Editing a minibinder against a CinA C-terminal domain

A tryptophan, the only one in the target sequence, sits on a strand at one side of this binding site. The target is a CinA C-terminal domain-containing protein from Chloroflexota, possibly just one domain of it, and the binder is a 64-residue miniprotein. None of these binders has been made or assayed, so every structure and outcome is computed.

Target: MEVEKIAEILSANGKTVSVAEADTAGLIGYMLGSVPGSSKYFPGGVIAYTGGLKEKVLGVADDVAPTHGTVSSEMAIGMAKGVRELTGTDYAVSTTGVTGPAAGRSGLPIGTFWIGLSVKGGQDTAIEIHLEGDRDACKRGAAQMALDLLGTELGG

Starting binder: SPKARVRIVDAKGPDVVLEVEVTLDELDGEDEELEARGVSPEARELFRRYAPFIRALNEYKARQ

This is the structural model for those sequences.
């Protein structure tokens, strides 16, 4: 779903969305904030790029990273739920993944992402995807797929 | 071989409701085919719910 349509649906329904980003480094927030009038539906988010911020700022349980890794369904759900509660929004999306050039400590293939969605009063969801391409392509792809996951919840 | 592969997790709080690995071909499969792969009725409903997302992912990867 295009970000302009997401903005239209959220604004028309008086709904809000926040973001919790790791390797996308604020790109989802940039896309959501790019539409004129975005402050109506997008109060902000958290870039939890390095260790500790997922726990300290987003309130992800301390055992998630050592048990499941930082690139996991549990982390993506915890990040999305954490930022939704922190910001008081109706929706939140999250991304955590491996962009390279190194595979990192996870051992997961470059381009592996978990995308999270948290819905106030609803269910939390995570979807694992694998993107191909270089570091920039992976970041842009993960950000767009996070908007597409949000769009599926908003009715496609 | 599959064009895209996803793993869908739908959780109520800390618990995982469903974790499956699907391809686009499996997504369009009949209920009997999905059942033979061990996909529960609840999981089939999740596949139908996220089909637009999985199609968008396939289109994105085709452009790479």
């Amino acid at each position: 779903m295009e970000v302009e349509k997401i903005a239209e649906i959220l604004s028309a329904n008086g709904k809000t969305v926040s973001v919790a980003e790791a390797d996308t480094a604020g790109l989802i927030g940039y896309m959501l904030g790019s539409v004129p009038g975005s402050s109506k539906y997008f109060p902000g988010g958290v870039i939890a790029y390095t260790g500790g911020l997922k726990e300290k700022v987003l309130g992800v349980a301390d055992d998630v990273a050592p048990t499941h890794g930082t690139v996991s369904s549990e982390m993506a759900i915890g990040m999305a739920k954490g930022v939704r509660e922190l910001t008081g929004t109706d929706y939140a999306v999250s991304t955590t993944g491996v962009t390279g050039p190194a595979a990192g400590r996870s051992g997961l293939p470059i381009g592996t992402f978990w995308i999270g969605l948290s819905v106030k009063g609803g269910q939390d969801t995570a979807i694992e995807i694998h993107l191909e391409g270089d570091r920039d392509a992976c970041k842009r792809g993960a950000a767009q797929m996070a908007l597409d996951l949000l769009g599926t919840e908003l009715g496609g | 071989s599959p064009k895209a592969r996803v793993r869908i997790v739908d959780a109520k709080g800390p618990d995982v409701v469903l974790e499956v690995e699907v391809t686009l071909d499996e997504l369009d499969g009949e209920d009997e085919e999905l059942e033979a792969r061990g996909v529960s009725p609840e999981a089939r409903e999740l596949f139908r719910r996220y089909a637009p997302f999985i199609r968008a992912l396939n289109e994105y990867k085709a452009r790479q």

The binder's first strand pairs with the target's strand from Ala126 to Glu128, beside that tryptophan, Trp114. Its second helix lies across the target's Ile127, Ile129, Met145 and Leu149. Below, Met1 and all residues numbered above 64 belong to the target, and the rest to the binder. Each mutant is made from, and compared with, the working design, meaning the best so far.

1. D10S changes a first-strand aspartate that rests against Gln123. Does it compromise binding? Result: No, predicted binding improves, and D10S enters the working design. Ser10 hydrogen-bonds to Gln123, although Arg7 loses its salt bridge to Glu128 and Lys12 leaves Gln123. A small, neutral side chain may sit more comfortably near the acidic Asp124.

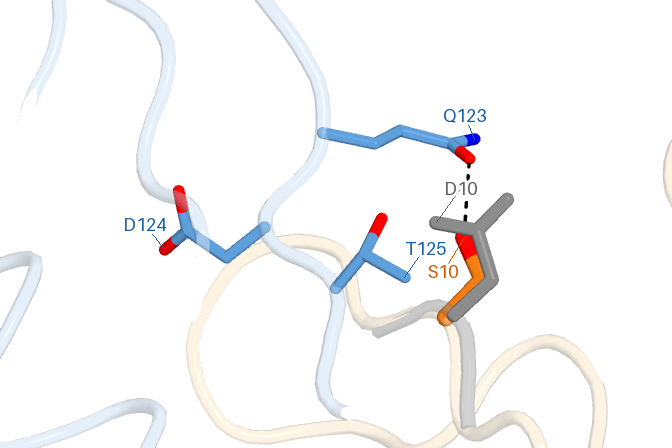
D10S beside Gln123, Asp124 and Thr125, with the old side chain gray, the new one orange and target residues blue, as in all close-ups. Each close-up shows one of several predicted models, with close polar atoms joined by dashes; the description keeps to bonds found in a majority of the models.

2. V9Y replaces a strand valine that contacts Ser73 and Trp114 and forms a backbone hydrogen bond with Ala126. Before anyone orders this mutant, does the edit hurt? Result: Yes, modelled binding suffers. Tyr9 keeps both side-chain contacts and reaches Ile77, but the backbone bond disappears. The ring is probably too bulky for this spot.

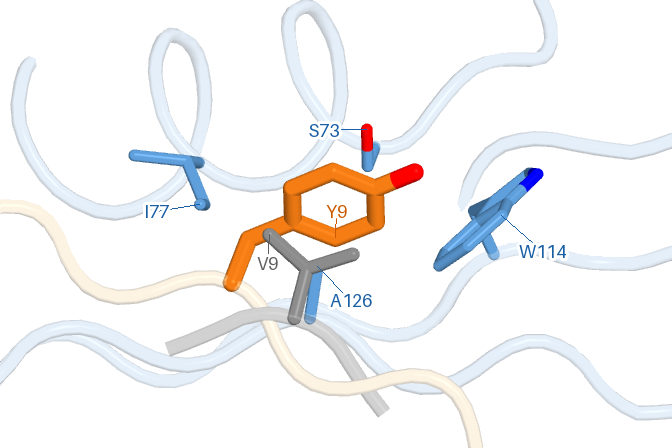
V9Y with Ser73, Ile77, Trp114 and Ala126.

3. A11Q, A56K and L57I come together. Loop residue Ala11 bonds to the Asp124 backbone, while on the second helix Ala56 touches Asp148 and Leu57 meets Ile129 and Met145. Which way does affinity shift? Result: Downward, by prediction. Lys56 gains a salt bridge to Asp148, but Gln11 lacks the backbone bond, Ile57 misses Met145, and Lys61 lets go of His130. These losses seem to outweigh the new charge pair.

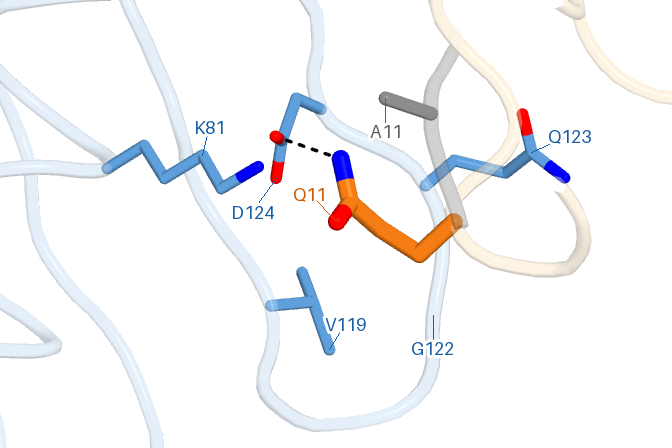
A11Q near Lys81, Val119, Gly122, Gln123 and Asp124, with the old binder superposed on the new pose.

4. R5L alters a strand arginine that only grazes Glu128 and His130. Does it favour binding or disfavour it? Result: Neither, in the model, and Arg5 stays. Leucine is just as peripheral, and Arg7 regains its salt bridge to Glu128 without evident benefit.

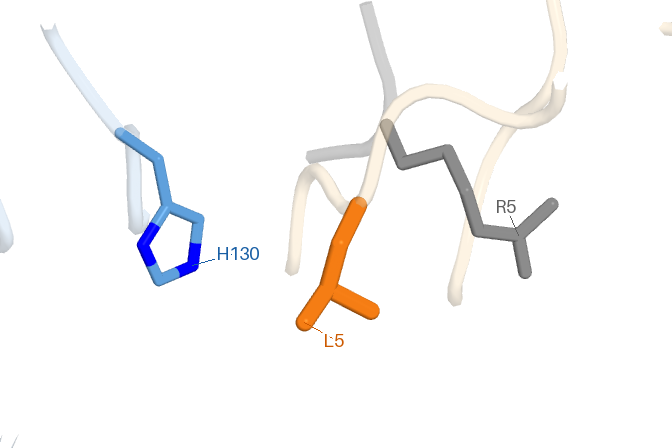
R5L next to His130.

5. K12A, A56R and N58L change an alanine touching Asp148 and two residues with no persistent target contact, Lys12 in the loop and Asn58 on the helix. Is binding compromised? Result: No, it is predicted to improve greatly, and all three edits join the working design. Arg56 forms a salt bridge with Asp148 and reaches Met1, Ala12 skims Gln123, and Leu58 makes no lasting contact. Elsewhere, Arg5 hydrogen-bonds to His130 and Ala11 settles against Asp124. The salt bridge is a tempting explanation, but this mutant cannot separate the edits.

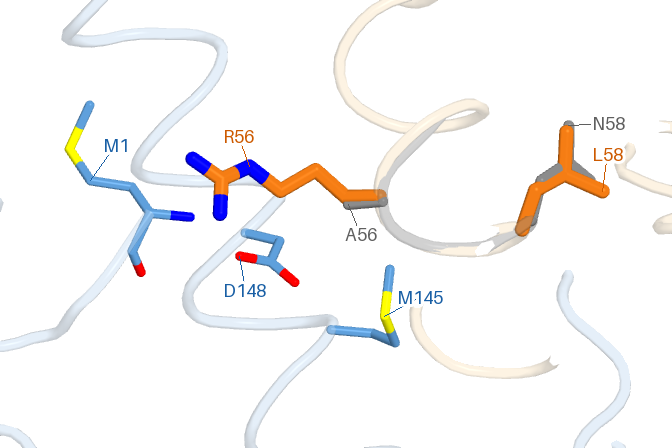
A56R and N58L, with Met1, Met145 and Asp148.

6. R49F, L57G and Q64S replace an arginine paired with Glu153, the leucine on Ile129 and Met145, and the terminal glutamine bonded to the Glu132 backbone. Would these edits hurt? Result: Yes, predicted binding suffers badly. No reliable bound arrangement emerges, so new contacts cannot be read. Glycine removes a hydrophobic side chain and tends to destabilize helices, but the other edits may share the blame.

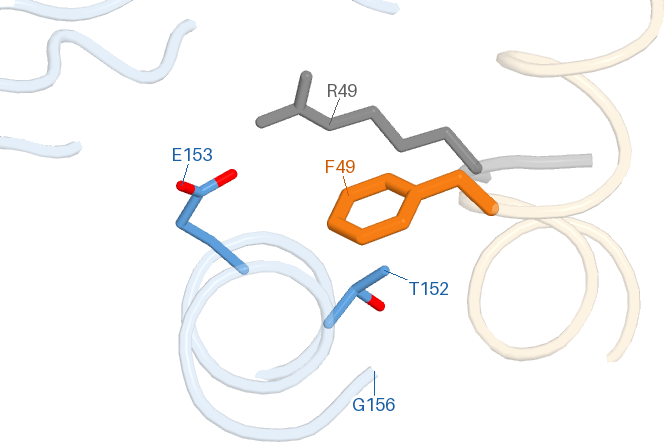
R49F with Thr152, Glu153 and Gly156.

7. Y50Q, F53L and L57A all fall on the second helix. Tyr50 hydrogen-bonds to Thr125 and also contacts Ile127, Leu149 and Thr152. Phe53 nestles among Ile127, Ile129, Met145, Asp148, Leu149 and Thr152, with Leu57 alongside. In which direction does affinity move? Result: Expected affinity drops steeply. The binder's placement becomes uncertain, plausibly because three smaller side chains leave the hydrophobic patch underfilled.

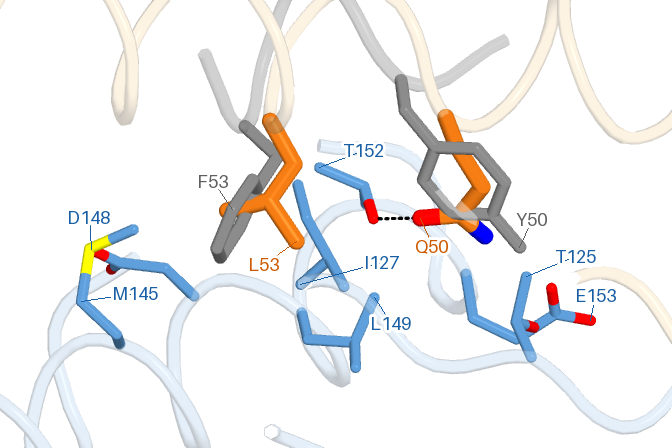
F53L and Y50Q with Thr125, Ile127, Met145, Asp148, Leu149, Thr152 and Glu153.

8. V9W acts on the valine that touches Ser73 and Trp114 and pairs with Ala126. Is binding favoured or disfavoured? Result: The prediction disfavours it. Trp9 keeps Ser73 and the backbone bond but loses Trp114. Tyrosine and tryptophan each give up something valine holds, which suggests the position suits a compact side chain.

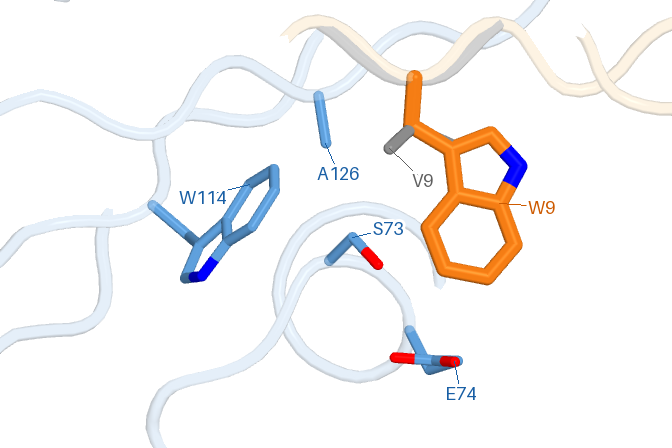
V9W with Ser73, Glu74, Trp114 and Ala126.

9. R5L, F53I and Q64Y change the arginine now bonded to His130, the central phenylalanine, and the glutamine bonded to Glu132. Do they compromise binding? Result: Yes, severely, according to the model. Leu5 and Tyr64 lack the old hydrogen bonds, though Tyr64 leans on Glu132 and Gly133. Ile53 no longer reaches Ile129, and Tyr50 comes away from Thr125 and Ile127. Isoleucine may seat the helix poorly, although its share of the loss is unknown.

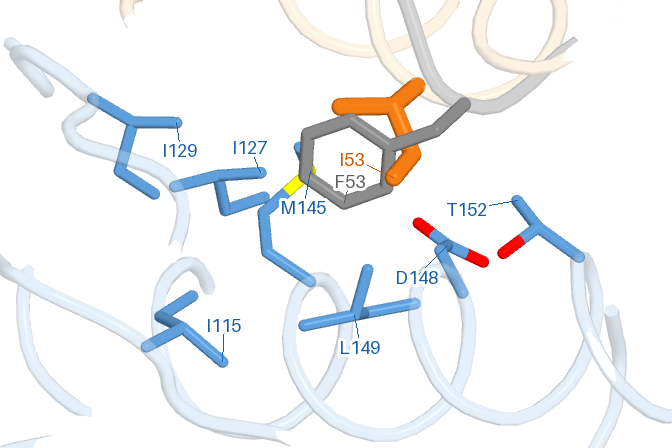
F53I among Ile115, Ile127, Ile129, Met145, Asp148, Leu149 and Thr152.

10. R56W replaces the arginine that touches Met1 and pairs with Asp148. Before this one goes on an order sheet, does it hurt? Result: No, it is essentially neutral in the prediction, and Arg56 stays. Trp56 gives up the salt bridge but spreads over Met1, Asp148, Gly151, Thr152 and Gly156. Either the added surface compensates, or the bridge matters little.

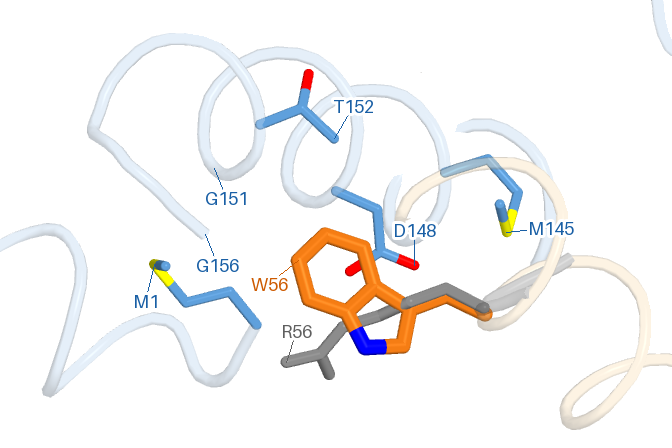
R56W with Met1, Met145, Asp148, Gly151, Thr152 and Gly156.

11. R5M, I8T and A11V affect the first strand and the loop after it, where Arg5 bonds to His130, Ile8 lies on Ile127, and Ala11 bonds to the Asp124 backbone. Where does affinity go? Result: Sharply down, as computed. Thr8 still meets Ile127, but Met5 and Val11 lose the hydrogen bonds, Val9 leaves Trp114, and Tyr50 leaves Thr152. The strand seems to loosen, despite a new bond from Arg49 to Gln123.

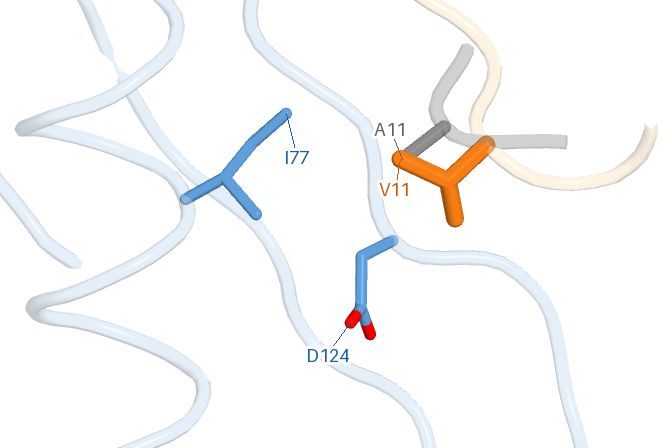
A11V with Ile77 and Asp124.

12. R5G, I8Q and A12L replace the arginine on His130, the isoleucine on Ile127, and an alanine that brushes Gln123. Do they favour binding? Result: They are predicted to disfavour it strongly. Gly5 has no stable contact, Gln8 hardly reaches Ile127, and Leu12 remains marginal. A flexible glycine in the strand and a polar group facing Ile127 could both contribute.

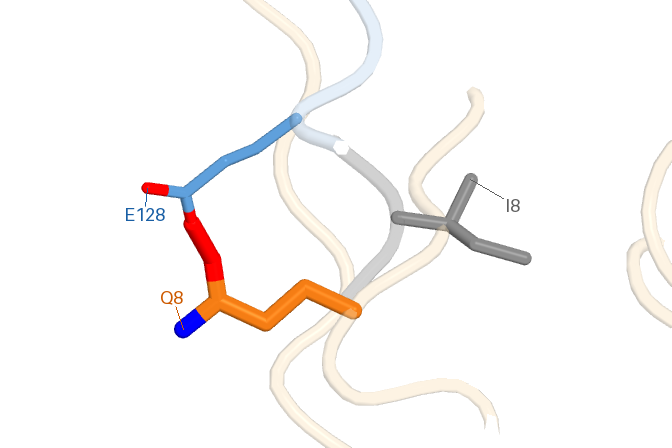
I8Q near Glu128, with the old binder superposed on the new pose.

13. G13N, Y50F and Q64R alter a loop glycine with no regular target contact, the tyrosine bonded to Thr125, and the glutamine bonded to Glu132. Is binding compromised? Result: No, the mutant is predicted to match the working design, which is retained. Asn13 stays clear, and Arg64 merely grazes Ala137. Phe50 still covers Thr125, Ile127 and Leu149. Both lost hydrogen bonds appear dispensable, unless small gains elsewhere, such as Tyr60 reaching Gln144, offset them.

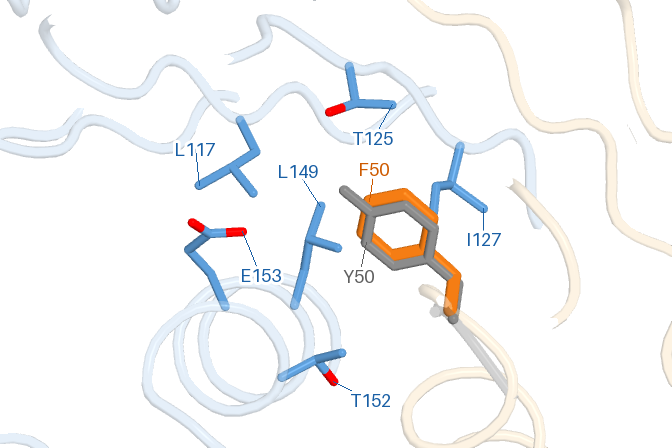
Y50F with Leu117, Thr125, Ile127, Leu149, Thr152 and Glu153.

14. A12K puts the original lysine back in place of the alanine that skims Gln123. Does that hurt? Result: No, computed binding is about the same, and Ala12 stays. Lys12 lies against Gln123 to little effect, so K12A alone is unlikely to explain the gain in mutant 5.

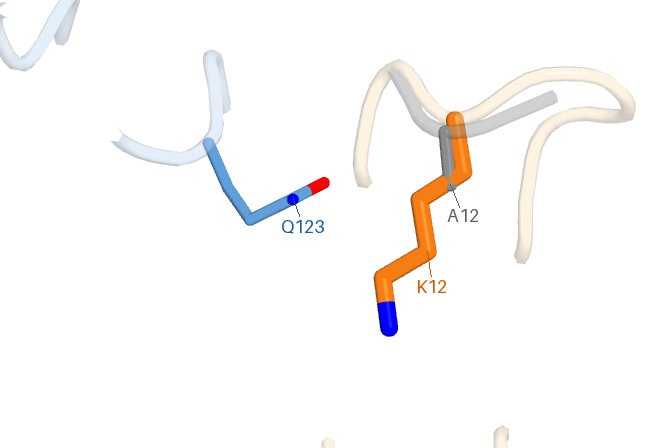
A12K beside Gln123.

15. S10N, A12Y and Y60L change two residues that now only brush the target around Gln123, plus a helix tyrosine resting on Leu131, Gly141 and Met145. Which way is affinity pushed? Result: Far downward, in the prediction. Asn10 hydrogen-bonds to Thr125, and Tyr12 to Lys81 and Asp124, but Leu60 loses Leu131 and Tyr50 leaves Thr125 and Leu149. New polar contacts apparently cannot make up for poorer helix packing.

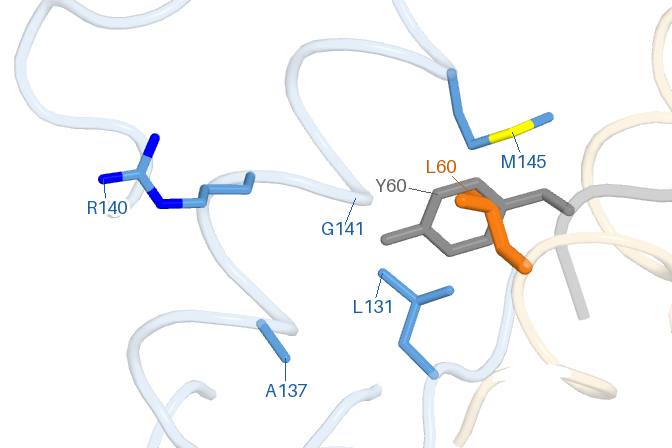
Y60L with Leu131, Ala137, Arg140, Gly141 and Met145.

16. R7L, A11G and F53G replace a strand arginine that lies on Trp114 and pairs with the Glu128 backbone, the alanine on Asp124, and the phenylalanine in the hydrophobic patch. Is binding favoured or disfavoured? Result: Heavily disfavoured, by prediction. The model finds no trustworthy way to place the binder. Removing the ring probably leaves a cavity, though the edits are not tested separately.

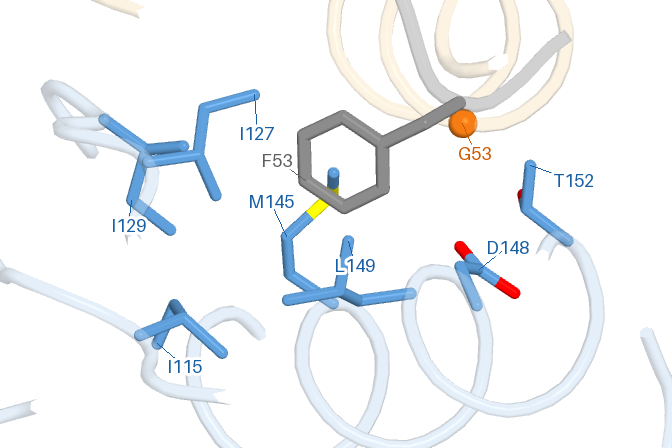
F53G among Ile115, Ile127, Ile129, Met145, Asp148, Leu149 and Thr152.

17. Y50Q, Y60T and Q64T exchange the tyrosine over Thr125, Ile127, Leu149 and Thr152, the tyrosine over Leu131, Gly141 and Met145, and the glutamine on Glu132. Do they compromise binding? Result: Yes, modelled binding weakens. Gln50 keeps only Ile127, Thr60 scarcely reaches Met145, Thr64 disengages, and Arg5 leaves His130. Pro52 picks up Thr152 and Gly156, suggesting that the helix shifts without its flanking rings.

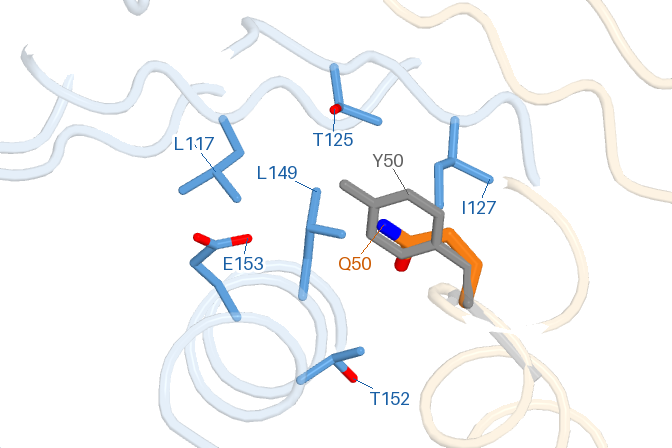
Y50Q with Leu117, Thr125, Ile127, Leu149, Thr152 and Glu153.

18. F53H changes only the ring sitting among Ile127, Ile129, Met145, Asp148, Leu149 and Thr152. Does it hurt? Result: Yes, predicted binding suffers greatly. His53 hydrogen-bonds to the Leu149 backbone but loses Ile129, Met145 and Thr152, while Tyr60 leaves Gly141 and Lys61 releases His130. This single edit shows the position matters, probably because a smaller, polar ring suits these hydrophobic surroundings poorly.

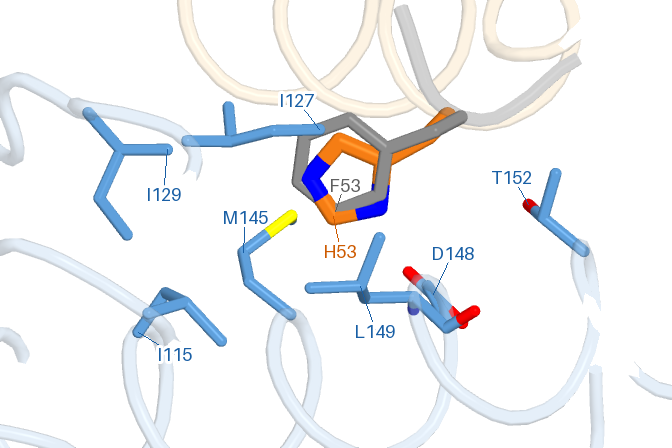
F53H among Ile115, Ile127, Ile129, Met145, Asp148, Leu149 and Thr152.

19. R56S shortens the arginine that contacts Met1 and forms a salt bridge with Asp148. In which direction does affinity shift? Result: In neither, as far as the prediction shows, and Arg56 stays. Ser56 touches only Asp148. With serine and tryptophan both tolerated, the salt bridge looks optional, and the contacts leave the gain in mutant 5 unexplained.

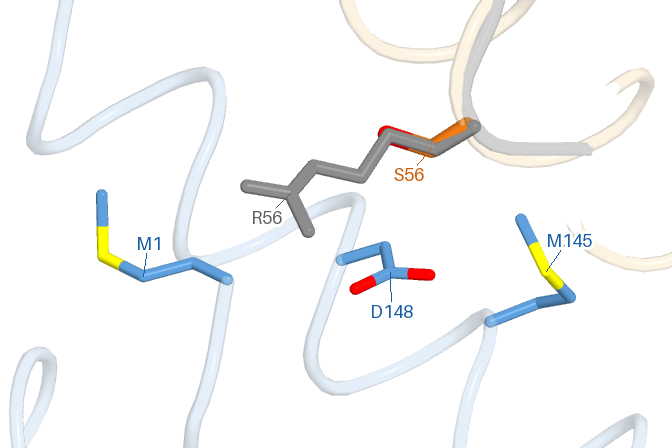
R56S with Met1, Met145 and Asp148.

The best design is mutant 5, carrying D10S, K12A, A56R and N58L. It is predicted to bind far better than the starting binder, with a confidently modelled interface.

Final binder: SPKARVRIVSAAGPDVVLEVEVTLDELDGEDEELEARGVSPEARELFRRYAPFIRRLLEYKARQ

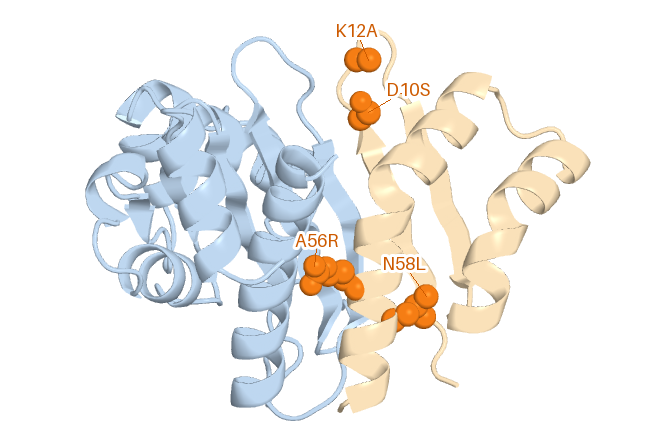
The final complex, with the target pale blue, the binder pale orange, and side chains that differ from the start as orange spheres.

Against this target, the predictions favour a helix that fills the hydrophobic patch formed by Ile127, Ile129, Met145 and Leu149. Phenylalanine at binder position 53 has the clearest support. Combined edits also point to an aromatic ring at 50, where the hydroxyl seems optional, leucine at 57, and tyrosine at 60 reaching Leu131.

They also favour a strand paired closely with the target's backbone at Asp124, Ala126 and Glu128. Compact valine at 9 and serine at 10 are supported by single edits. Arg5, Arg7, Ile8 and Ala11 are worth keeping on less direct evidence, as is Leu58, which came with the large gain but is never tested alone. Positions 12 and 56 tolerate quite different side chains.

The predictions argue against large aromatics at 9, smaller or polar residues in the helix's hydrophobic face, and new hydrogen bonds or salt bridges gained at the cost of that packing.